Tuning an antibody Fv against a DUF4351 protein

The target's only tyrosine sits on a helix just past a short glycine- and serine-containing loop, with a pair of arginines before the loop and a glutamate-bearing helix nearby. This is the site on the DUF4351 domain-containing protein from Thiohalocapsa marina. Every structure and every effect on binding below comes from computation, with no experiment behind it.

Target sequence: MTGFVARFTEQGRQQGETHLVLRQLNRRLGSVPDAYRQRIESLLVEQIETLGEDLLDFTGPADLEAWLARH

Starting Fv: VH: EVQLVQSGAEVKKPGSSVKVSCKASGYTFNPFVIHWVRQAPGQSLEWIGYIFTLLGVTDYNQKFKNRATLTVDNPTNTAYMELSSLRSEDTAFYYCVNSSRRGHYWGQGTLVTVSS VL: DIQLTQSPSTLSASVGDRVTITCRASESISDNLRNGLTWFQQKPGKAPKLLMYATDKLASGVPSRFSGSGSGTEFTLTISSLQPDDFATYYCQQSDFVRISFGQGTKVEVK

Predicted structure:
Amino acid sequence: MTGFVARFTEQGRQQGETHLVLRQLNRRLGSVPDAYRQRIESLLVEQIETLGEDLLDFTGPADLEAWLARH
Amino acid sequence: EVQLVQSGAEVKKPGSSVKVSCKASGYTFNPFVIHWVRQAPGQSLEWIGYIFTLLGVTDYNQKFKNRATLTVDNPTNTAYMELSSLRSEDTAFYYCVNSSRRGHYWGQGTLVTVSS
Amino acid sequence: DIQLTQSPSTLSASVGDRVTITCRASESISDNLRNGLTWFQQKPGKAPKLLMYATDKLASGVPSRFSGSGSGTEFTLTISSLQPDDFATYYCQQSDFVRISFGQGTKVEVK
């Protein structure tokens, strides 16, 4: 029971952080293509949090591609 | 600095295909985006699609989605645009374009003429 | 996708004239860090050349007589005193991530 609740809470956190990162990417770079959005939606929480920090230095769409190639 | 050198002019018959090459030659290689844009003589610029050179992700203007194919060959630093089922309306200069925040680098253009 | 409409389509002008070209977008163009409007200059038989980026920033080597402004759906390119080298066709362009739209062009020709 406890492990199920912890997993459910972690999924909620992952989904919330992913939505925020996608909003930030869209604001910074424009409408992220579905292929990249799906990739970002499948990231682990630690990777999403790293992307959230790294996107502050992005200057164009190619920076997102390079980031995804490394992660 | 990136230079984009395209293949030469082509004359094609209706119903055939054309494949235009775009070789990137730069002394500093970075991941980038190649756009393809065409311009019929005396007409406006028309965006065909893009390809990301590192992961190969593509997307197309809906008008070309079923006829255009964008590819890259990383060992040769060459991007390709293939357009199938050619019609006379496809007669145009075809450009590859690398864009960055502060710069846009255009290939010299490739004239593709489609005539019977 | 965002449609861009330029006006006028053709403009006759003399050297020394102040020239203004308008680009209107079907939807608001974000003026965030990467966006804004791009302008190209094209002469016959040549590829387009970057003129302005990010709405109001001059590309390298572009004379200061060129200026850009606008926000939302209305944008302008201005040439404060037209020179012989400025007779050309001008295109506005926007991108949303990497999806591109072009205006139909404005030809500036000798009066």
């Amino acid at each position: 029971m406890t492990g199920f609740v912890a997993r459910f809470t972690e999924q909620g956190r992952q989904q919330g952080e992913t939505h925020l990162v996608l909003r930030q990417l869209n604001r910074r770079l424009g409408s992220v293509p579905d292929a990249y959005r799906q990739r970002i939606e499948s990231l682990l929480v630690e990777q999403i949090e790293t992307l959230g920090e790294d996107l502050l230095d992005f200057t164009g769409p190619a920076d997102l591609e390079a980031w995804l190639a490394r992660h | 600095e990136v230079q984009l050198v395209q293949s030469g002019a082509e004359v094609k018959k209706p119903g055939s295909s054309v494949k235009v090459s775009c070789k990137a030659s730069g002394y500093t290689f970075n991941p980038f985006v190649i756009h393809w844009v065409r311009q019929a003589p005396g007409q406006s610029l028309e965006w065909i699609g893009y390809i990301f050179t590192l992961l190969g992700v593509t997307d197309y203007n809906q008008k070309f989605k079923n006829r255009a194919t964008l590819t890259v060959d990383n060992p040769t630093n060459t991007a390709y645009m293939e357009l199938s089922s050619l019609r006379s309306e496809d007669t145009a200069f075809y450009y590859c374009v690398n864009s960055s925040r502060r710069g846009h680098y255009w290939g010299q253009g490739t004239l593709v003429t489609v005539s019977s | 996708d965002i449609q861009l409409t330029q006006s006028p389509s053709t403009l006759s002008a003399s050297v020394g004239d102040r020239v203004t070209i308008t680009c209107r977008a079907s939807e608001s163009i974000s003026d965030n860090l990467r966006n804004g409007l791009t302008w190209f200059q094209q002469k016959p038989g040549k590829a387009p050349k970057l003129l302005m980026y990010a709405t109001d920033k001059l590309a390298s080597g572009v004379p200061s007589r060129f200026s850009g402004s606008g926000s939302g759906t209305e944008f302008t390119l201005t040439i404060s005193s037209l020179q012989p080298d400025d007779f050309a066709t001008y295109y506005c362009q926007q991108s949303d991530f990497v999806r591109i739209s072009f205006g139909q062009g404005t030809k500036v020709e000798v009066k």

HC and LC mark the binder's heavy and light chains, and numbering runs sequentially along each chain, without an antibody numbering scheme.

In the starting model, HC Phe52 of CDR-H2 rests on target Tyr36, Pro61, Ala62 and Glu65, while the backbones of HC Leu54 and Leu55 hydrogen-bond to that glutamate. From CDR-L3, LC Phe97 lies along target Leu29 to Pro33, and LC Asp96 hydrogen-bonds to target Ser31. CDR-L1 meets target Arg27 and Arg28. Each design is made from, and compared with, the best so far, which I call the reference.

The first design is HC p.Val57Ser, and checked in silico it looks like a downgrade. This CDR-H2 valine leans on the ring of target Tyr36, whereas the serine variant has no reliable bound pose. A small hydroxyl side chain is probably a poor substitute for branched hydrocarbon against an aromatic ring. The starting Fv remains the reference.

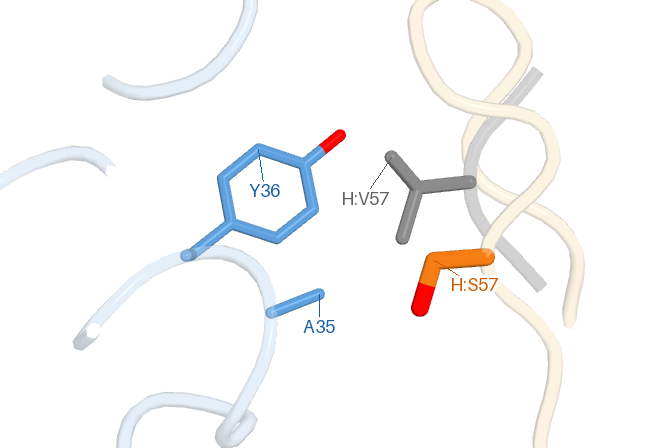
HC p.Val57Ser beside target Ala35 and Tyr36, with the old side chain gray, the new one orange and target residues blue. Throughout, dashed lines are the polar contacts of just the one model drawn; the text counts only contacts that most of the models share.

For HC p.Phe32Asn, the calculations indicate more favorable complex formation. Both residues at this CDR-H1 position only graze target Ala62 and Glu65, and elsewhere LC Phe97 loses its contact with target Tyr36, so the contacts don't explain the gain. The asparagine is carried forward in the new reference.

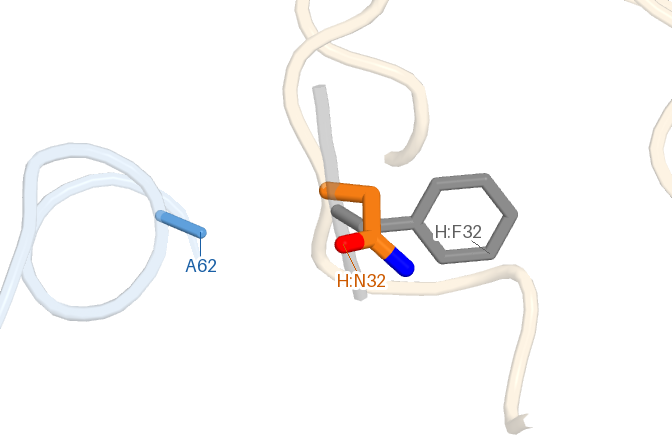
HC p.Phe32Asn near target Ala62.

With HC p.Val33Ala and HC p.Arg101Lys, predicted binding drops. In CDR-H3, the arginine's hydrogen bond to target Thr59 gives way to a lysine salt bridge with target Asp63. In CDR-H1, the valine brushes target Pro61 and Ala62, while the alanine brushes Glu65. Meanwhile HC Phe52 leaves target Pro61, and HC Leu54 loses its hydrogen bond and packing with target Glu65. The salt bridge may not repay those CDR-H2 losses, though neither change can be blamed alone. Both are discarded.

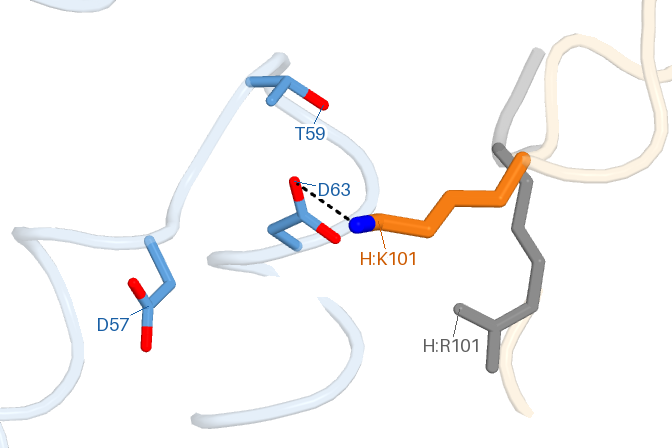
HC p.Arg101Lys with target Asp57, Thr59 and Asp63, the old binder overlaid on the new pose.

The modelled grip of the variant with HC p.Thr53Pro and LC p.Asp96Gln loosens sharply. The aspartate hydrogen-bonds to both the backbone and side chain of target Ser31, and the CDR-H2 threonine only skims target Glu65. The variant cannot be placed with confidence. Glutamine is longer and uncharged, and proline restricts a loop's backbone, so either could be responsible. The reference stands.

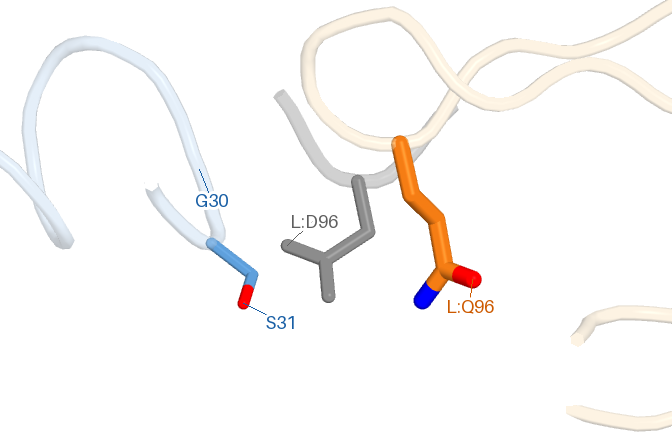
LC p.Asp96Gln next to target Gly30 and Ser31.

The sequence containing LC p.Leu33Ile and LC p.Asp96Ile is predicted to bind far more loosely. In the reference, the CDR-L1 leucine lies against target Arg28 and the aspartate holds target Ser31; afterwards, no dependable pose emerges. An isoleucine side chain cannot reproduce the aspartate's hydrogen bonds, which is a plausible cause, although the altered branching in CDR-L1 may contribute. Neither change is kept.

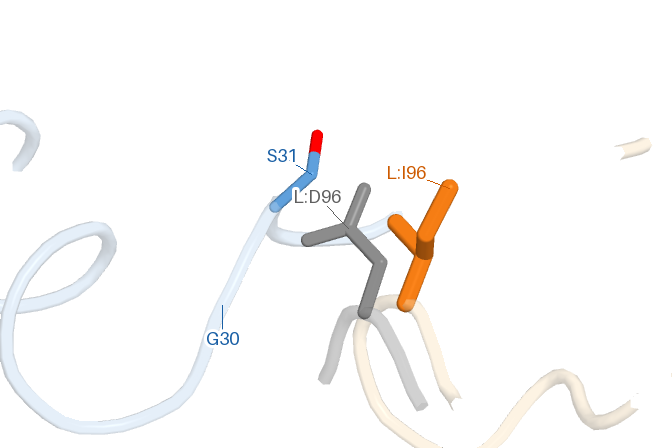
LC p.Asp96Ile next to target Gly30 and Ser31.

In silico, LC p.Phe97Asn looks like a step down. The phenylalanine makes a backbone-to-backbone hydrogen bond with target Leu29 and contacts the whole stretch from Leu29 to Pro33, plus Pro61 and Leu64. Asparagine retains only target Ser31, and LC Asp96 stops packing there. HC Phe52 and LC Val98 pick up target Pro33, but apparently cannot replace a large ring that spans two mostly nonpolar segments. Phenylalanine stays.

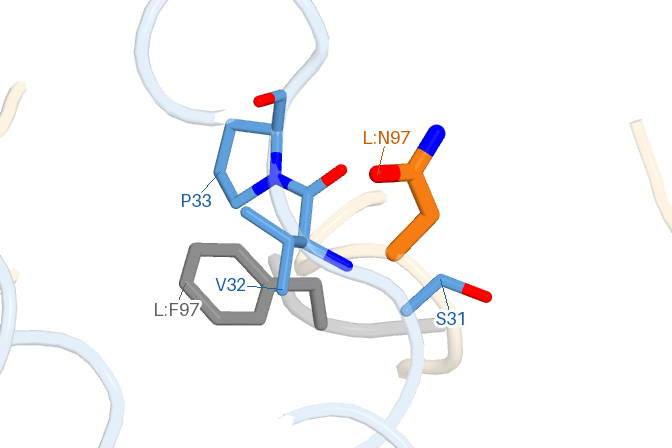
LC p.Phe97Asn with target Ser31, Val32 and Pro33, the old binder overlaid on the new pose.

The calculations indicate that HC p.Leu55Arg with LC p.Asp96His strongly disfavors complex formation. The leucine sits against target Tyr36 and Glu65, its backbone bonded to the latter, and the aspartate pairs with target Ser31. The variant yields no trustworthy pose. Arginine puts a charge where leucine offers nonpolar packing, and histidine is bulkier than the carboxylate it replaces; the two effects can't be separated here. Both changes are dropped.

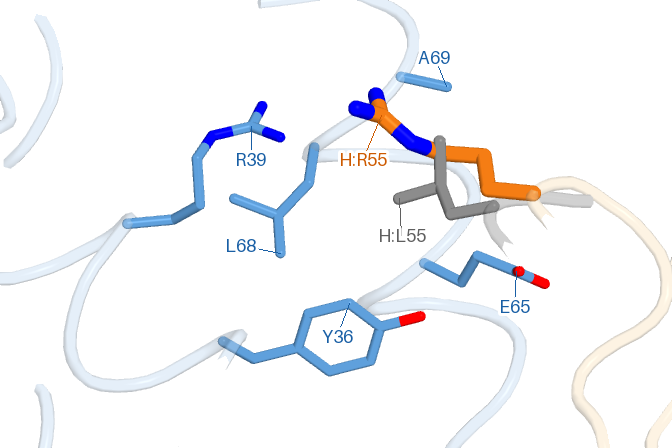
HC p.Leu55Arg among target Tyr36, Arg39, Glu65, Leu68 and Ala69, overlaid on the reference pose.

Given HC p.Arg101Glu and LC p.Arg34Ile, computed binding rises. The LC arginine in CDR-L1 hardly reaches target Arg28 and Thr59, whereas the isoleucine packs against Leu29 and Thr59 and forms a backbone-to-backbone hydrogen bond with Arg28. LC Leu33 also gains target Leu29. The HC glutamate rests against target Thr59, where the arginine makes a hydrogen bond. Closer nonpolar packing and less positive charge facing an arginine-bearing site could both help, so the credit belongs to the pair. This design becomes the reference.

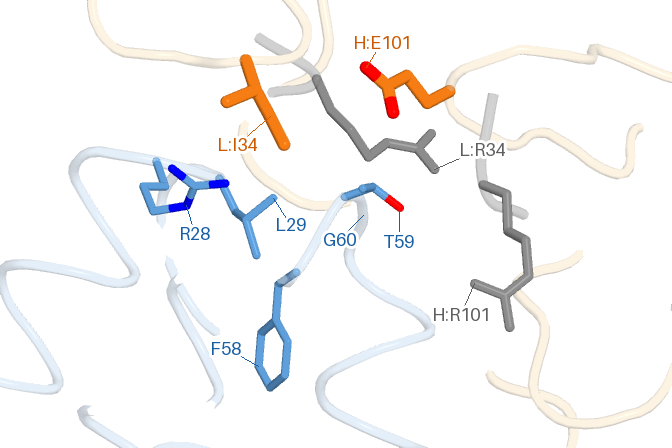
LC p.Arg34Ile and HC p.Arg101Glu with target Arg28, Leu29 and Phe58 to Gly60, the old binder overlaid on the new pose.

With HC p.His104Tyr, LC p.Leu33Arg and LC p.Val98Ala, the predicted grip tightens. The leucine contacts target Arg28 and Leu29, while the arginine lies along Leu29 and Gly30 and bonds backbone to backbone with Arg27. Alanine in CDR-L3 gives up most of the valine's contact with target Pro61, and HC position 104 in CDR-H3 has no consistent contact either way. LC Phe97 regains target Tyr36, and LC Asp96 loses its packing on target Ser31 but keeps the hydrogen bonds. The light-chain loops may simply seat better, though no single change is isolated. All three enter the reference.

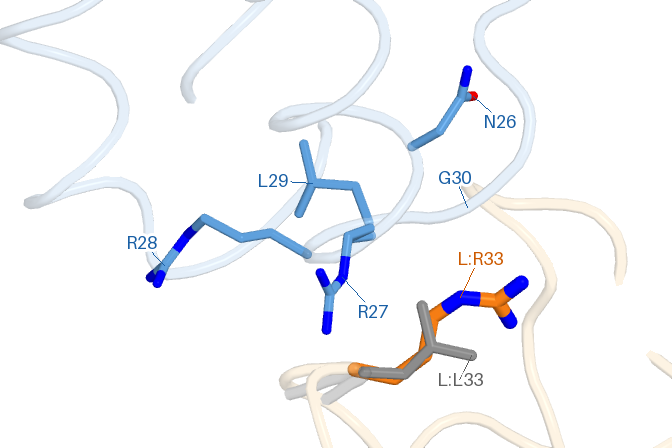
LC p.Leu33Arg along target Asn26 to Gly30.

The sequence carrying HC p.Phe52Leu, HC p.Leu54Thr and LC p.Phe97Leu is expected to bind much more weakly. It removes both rings that contact target Tyr36 and Pro61, and shortens the leucine lying on target Glu65 and Ala69. No convincing pose remains. Losing so much nonpolar surface at once is the likely problem, with each change's share unknown. None is kept.

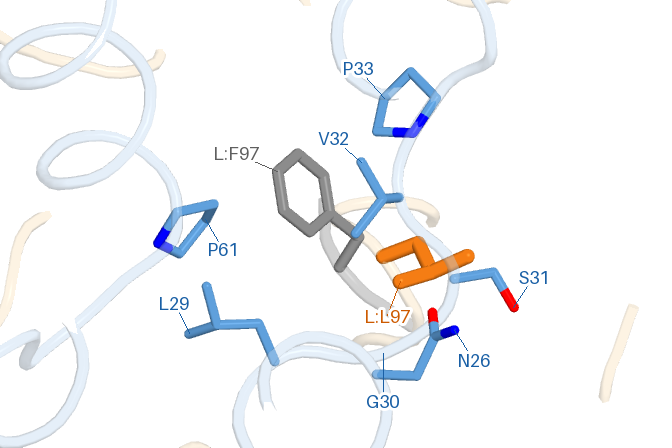
LC p.Phe97Leu with target Asn26, Leu29 to Pro33 and Pro61, overlaid on the reference pose.

Checked computationally, HC p.Tyr50Arg looks like a major downgrade. Tyrosine and arginine at this CDR-H2 position both just brush target Pro33, and the contact that disappears is on the other chain, the backbone bond from LC Arg33 to target Arg27. That hardly explains so large a drop. My guess is that the tyrosine supports the neighboring binding loops in a way a flexible, charged residue cannot. It stays.

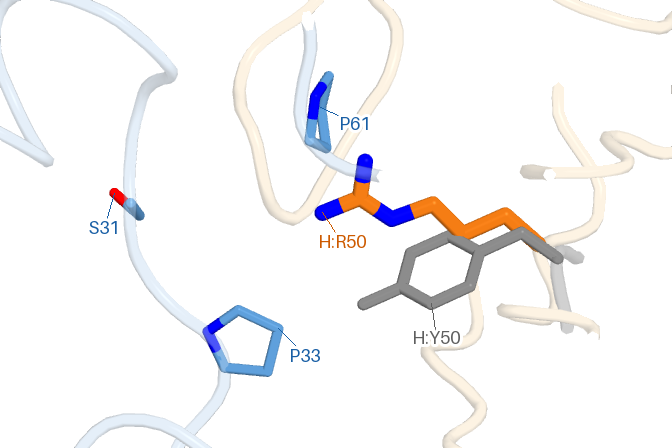
HC p.Tyr50Arg near target Ser31, Pro33 and Pro61.

By calculation, HC p.Phe52Asn disfavors the complex. The ring covers target Tyr36, Pro61, Ala62 and Glu65. Asparagine hydrogen-bonds to target Tyr36 and Glu65 but packs only against the glutamate, and LC Phe97 slips off target Gly30. Polar groups must give up water to bond with each other, so the new bonds probably return less than the buried ring does. The reference is unchanged.

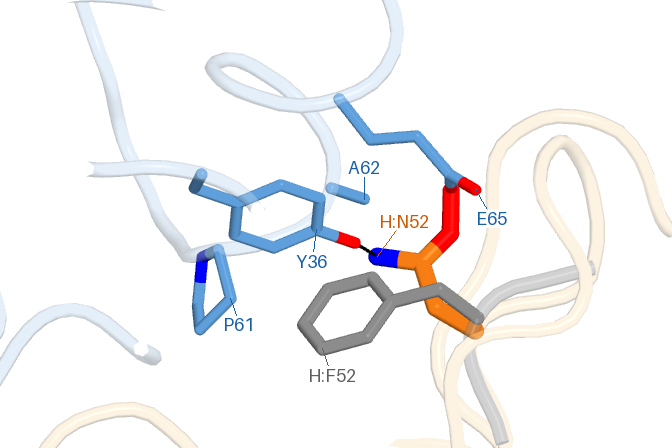
HC p.Phe52Asn facing target Tyr36, Pro61, Ala62 and Glu65.

Given HC p.Ser100His and LC p.Arg33Val, predicted binding stays about level. HC position 100, in CDR-H3, makes no lasting contact with either residue. The valine loses the arginine's hold on target Arg27, Leu29 and Gly30, and LC Ile34 loses its backbone bond to target Arg28. However, LC Asn32 now bonds to the backbone of target Arg27 and leans on Arg28, and LC Asp96 packs against target Ser31 again. These contacts seem to compensate. The pair is not adopted.

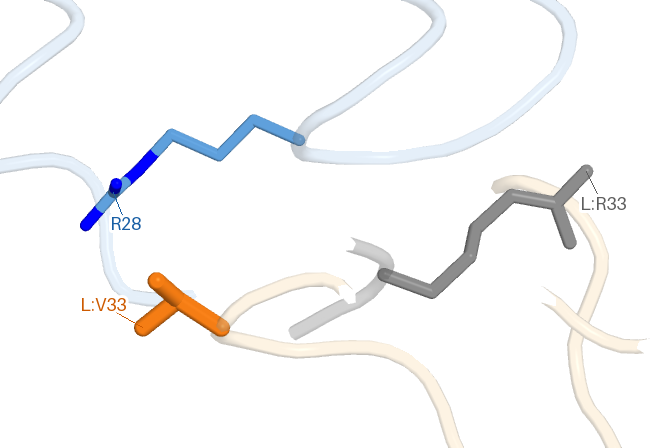
LC p.Arg33Val near target Arg28, the old binder overlaid on the new pose.

The modelled grip of the HC p.Thr28Lys variant neither tightens nor loosens appreciably. Neither side chain at this CDR-H1 position steadily touches the target, so the added length and charge presumably fall outside the interface. The reference keeps its threonine.

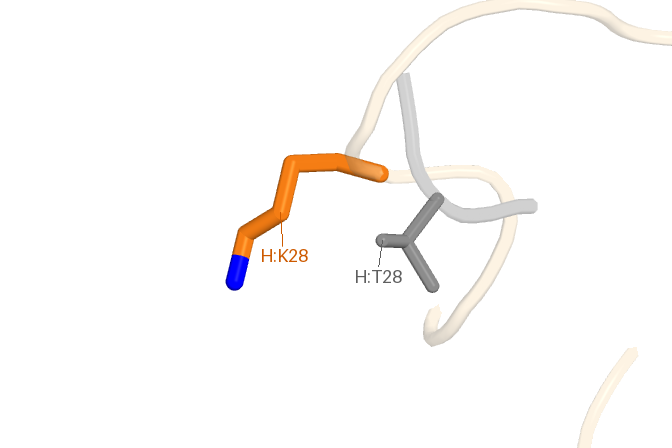
HC p.Thr28Lys, with no target residue close enough to draw.

The sequence combining HC p.Thr28Lys, HC p.Ser100His and LC p.Arg33Val is predicted to bind about as tightly as the reference. Both HC positions again lack stable contacts. The valine gives up target Arg27, Leu29 and Gly30, LC Ile34 loses its bond to target Arg28, and LC Asn32 steps in at the backbone of target Arg27. CDR-L1 appears to have more than one way of meeting this helix end. Nothing is carried forward.

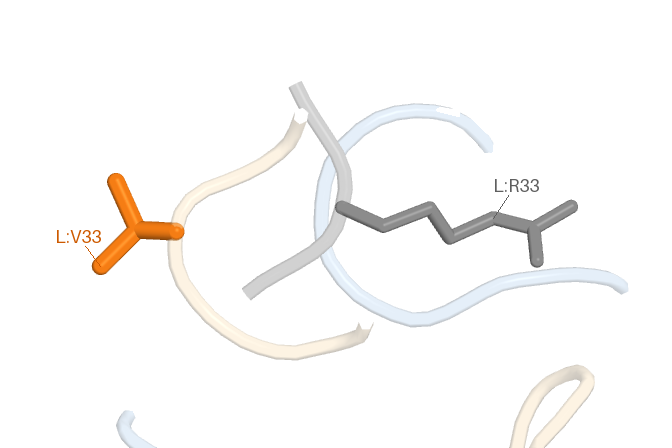
LC p.Arg33Val, the old binder overlaid on the new pose, with no target residue close enough to draw.

In silico, HC p.Tyr50His with LC p.Phe97Leu looks like a severe downgrade. The tyrosine has only glancing contact with target Pro33, while the phenylalanine spans target Leu29 to Pro33, Tyr36, Pro61 and Leu64. The variant has no well-defined pose. Leucine may underfill the ring's space, and histidine may lack the tyrosine's proposed supporting role. Each position also suffers when changed alone to another residue, so both are suspects. The reference stands.

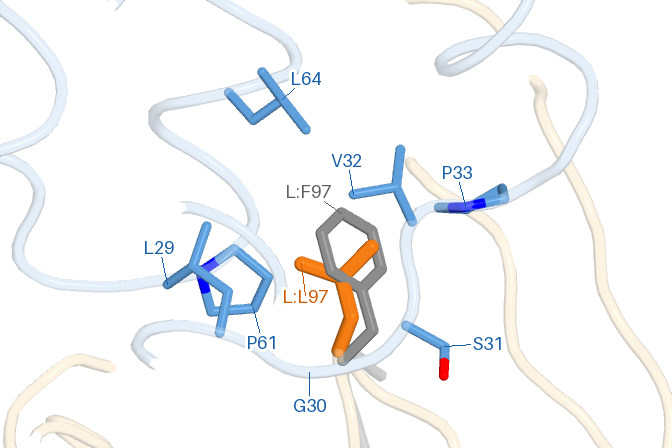
LC p.Phe97Leu with target Leu29 to Pro33, Pro61 and Leu64.

The calculations indicate that HC p.Tyr50Arg with LC p.Arg33Val disfavors complex formation. The new HC arginine lacks even the tyrosine's faint contact with target Pro33, and the valine lets go of target Arg27, Leu29 and Gly30. HC Leu54 moves onto target Ala66, losing its bond to Glu65 and its packing on Glu65 and Ala69. The HC change is the likelier cause, since it hurts alone and the valine is tolerated in other combinations, although the drop here is smaller than with that arginine alone. Neither is kept.

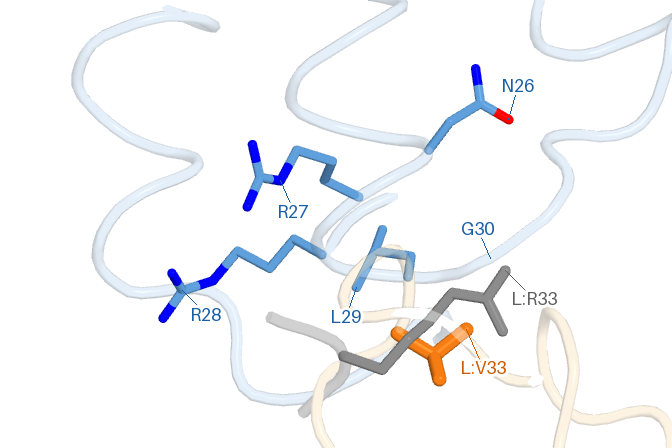
LC p.Arg33Val along target Asn26 to Gly30.

The best design overall therefore carries HC p.Phe32Asn, HC p.Arg101Glu, HC p.His104Tyr, LC p.Leu33Arg, LC p.Arg34Ile and LC p.Val98Ala. It is predicted to bind far better than the starting Fv, with moderate confidence in the modelled interface.

Final Fv: VH: EVQLVQSGAEVKKPGSSVKVSCKASGYTFNPNVIHWVRQAPGQSLEWIGYIFTLLGVTDYNQKFKNRATLTVDNPTNTAYMELSSLRSEDTAFYYCVNSSERGYYWGQGTLVTVSS VL: DIQLTQSPSTLSASVGDRVTITCRASESISDNRINGLTWFQQKPGKAPKLLMYATDKLASGVPSRFSGSGSGTEFTLTISSLQPDDFATYYCQQSDFARISFGQGTKVEVK

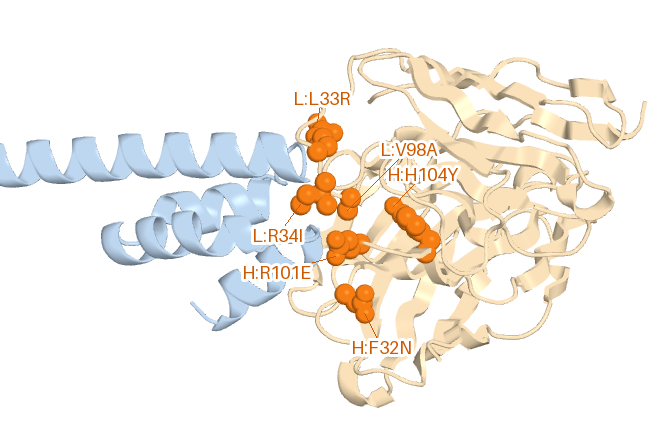
The whole final complex, with the target pale blue, the binder pale orange and side chains that differ from the start as orange spheres.

The predictions favor a binder with aromatic rings at HC 52 and LC 97, covering target Tyr36, Pro61 and the Leu29 to Pro33 stretch. Around them, they favor a nonpolar residue such as valine at HC 57, and tyrosine at HC 50 despite its slight contact. The leucines at HC 54 and 55, whose backbones hold target Glu65, and the aspartate at LC 96, which holds target Ser31, also look worth keeping, though that evidence comes only from combined changes.

The predicted gains lie around this core: asparagine at HC 32, nonpolar isoleucine at LC 34 together with glutamate at HC 101 near target Thr59, and the group of HC Tyr104, LC Arg33 and LC Ala98. HC 28, HC 100 and LC 33 appear to allow some variation. The models argue against trading core packing for small polar side chains, putting arginine at HC 50, or accepting a new hydrogen bond or salt bridge without checking which contacts it displaces.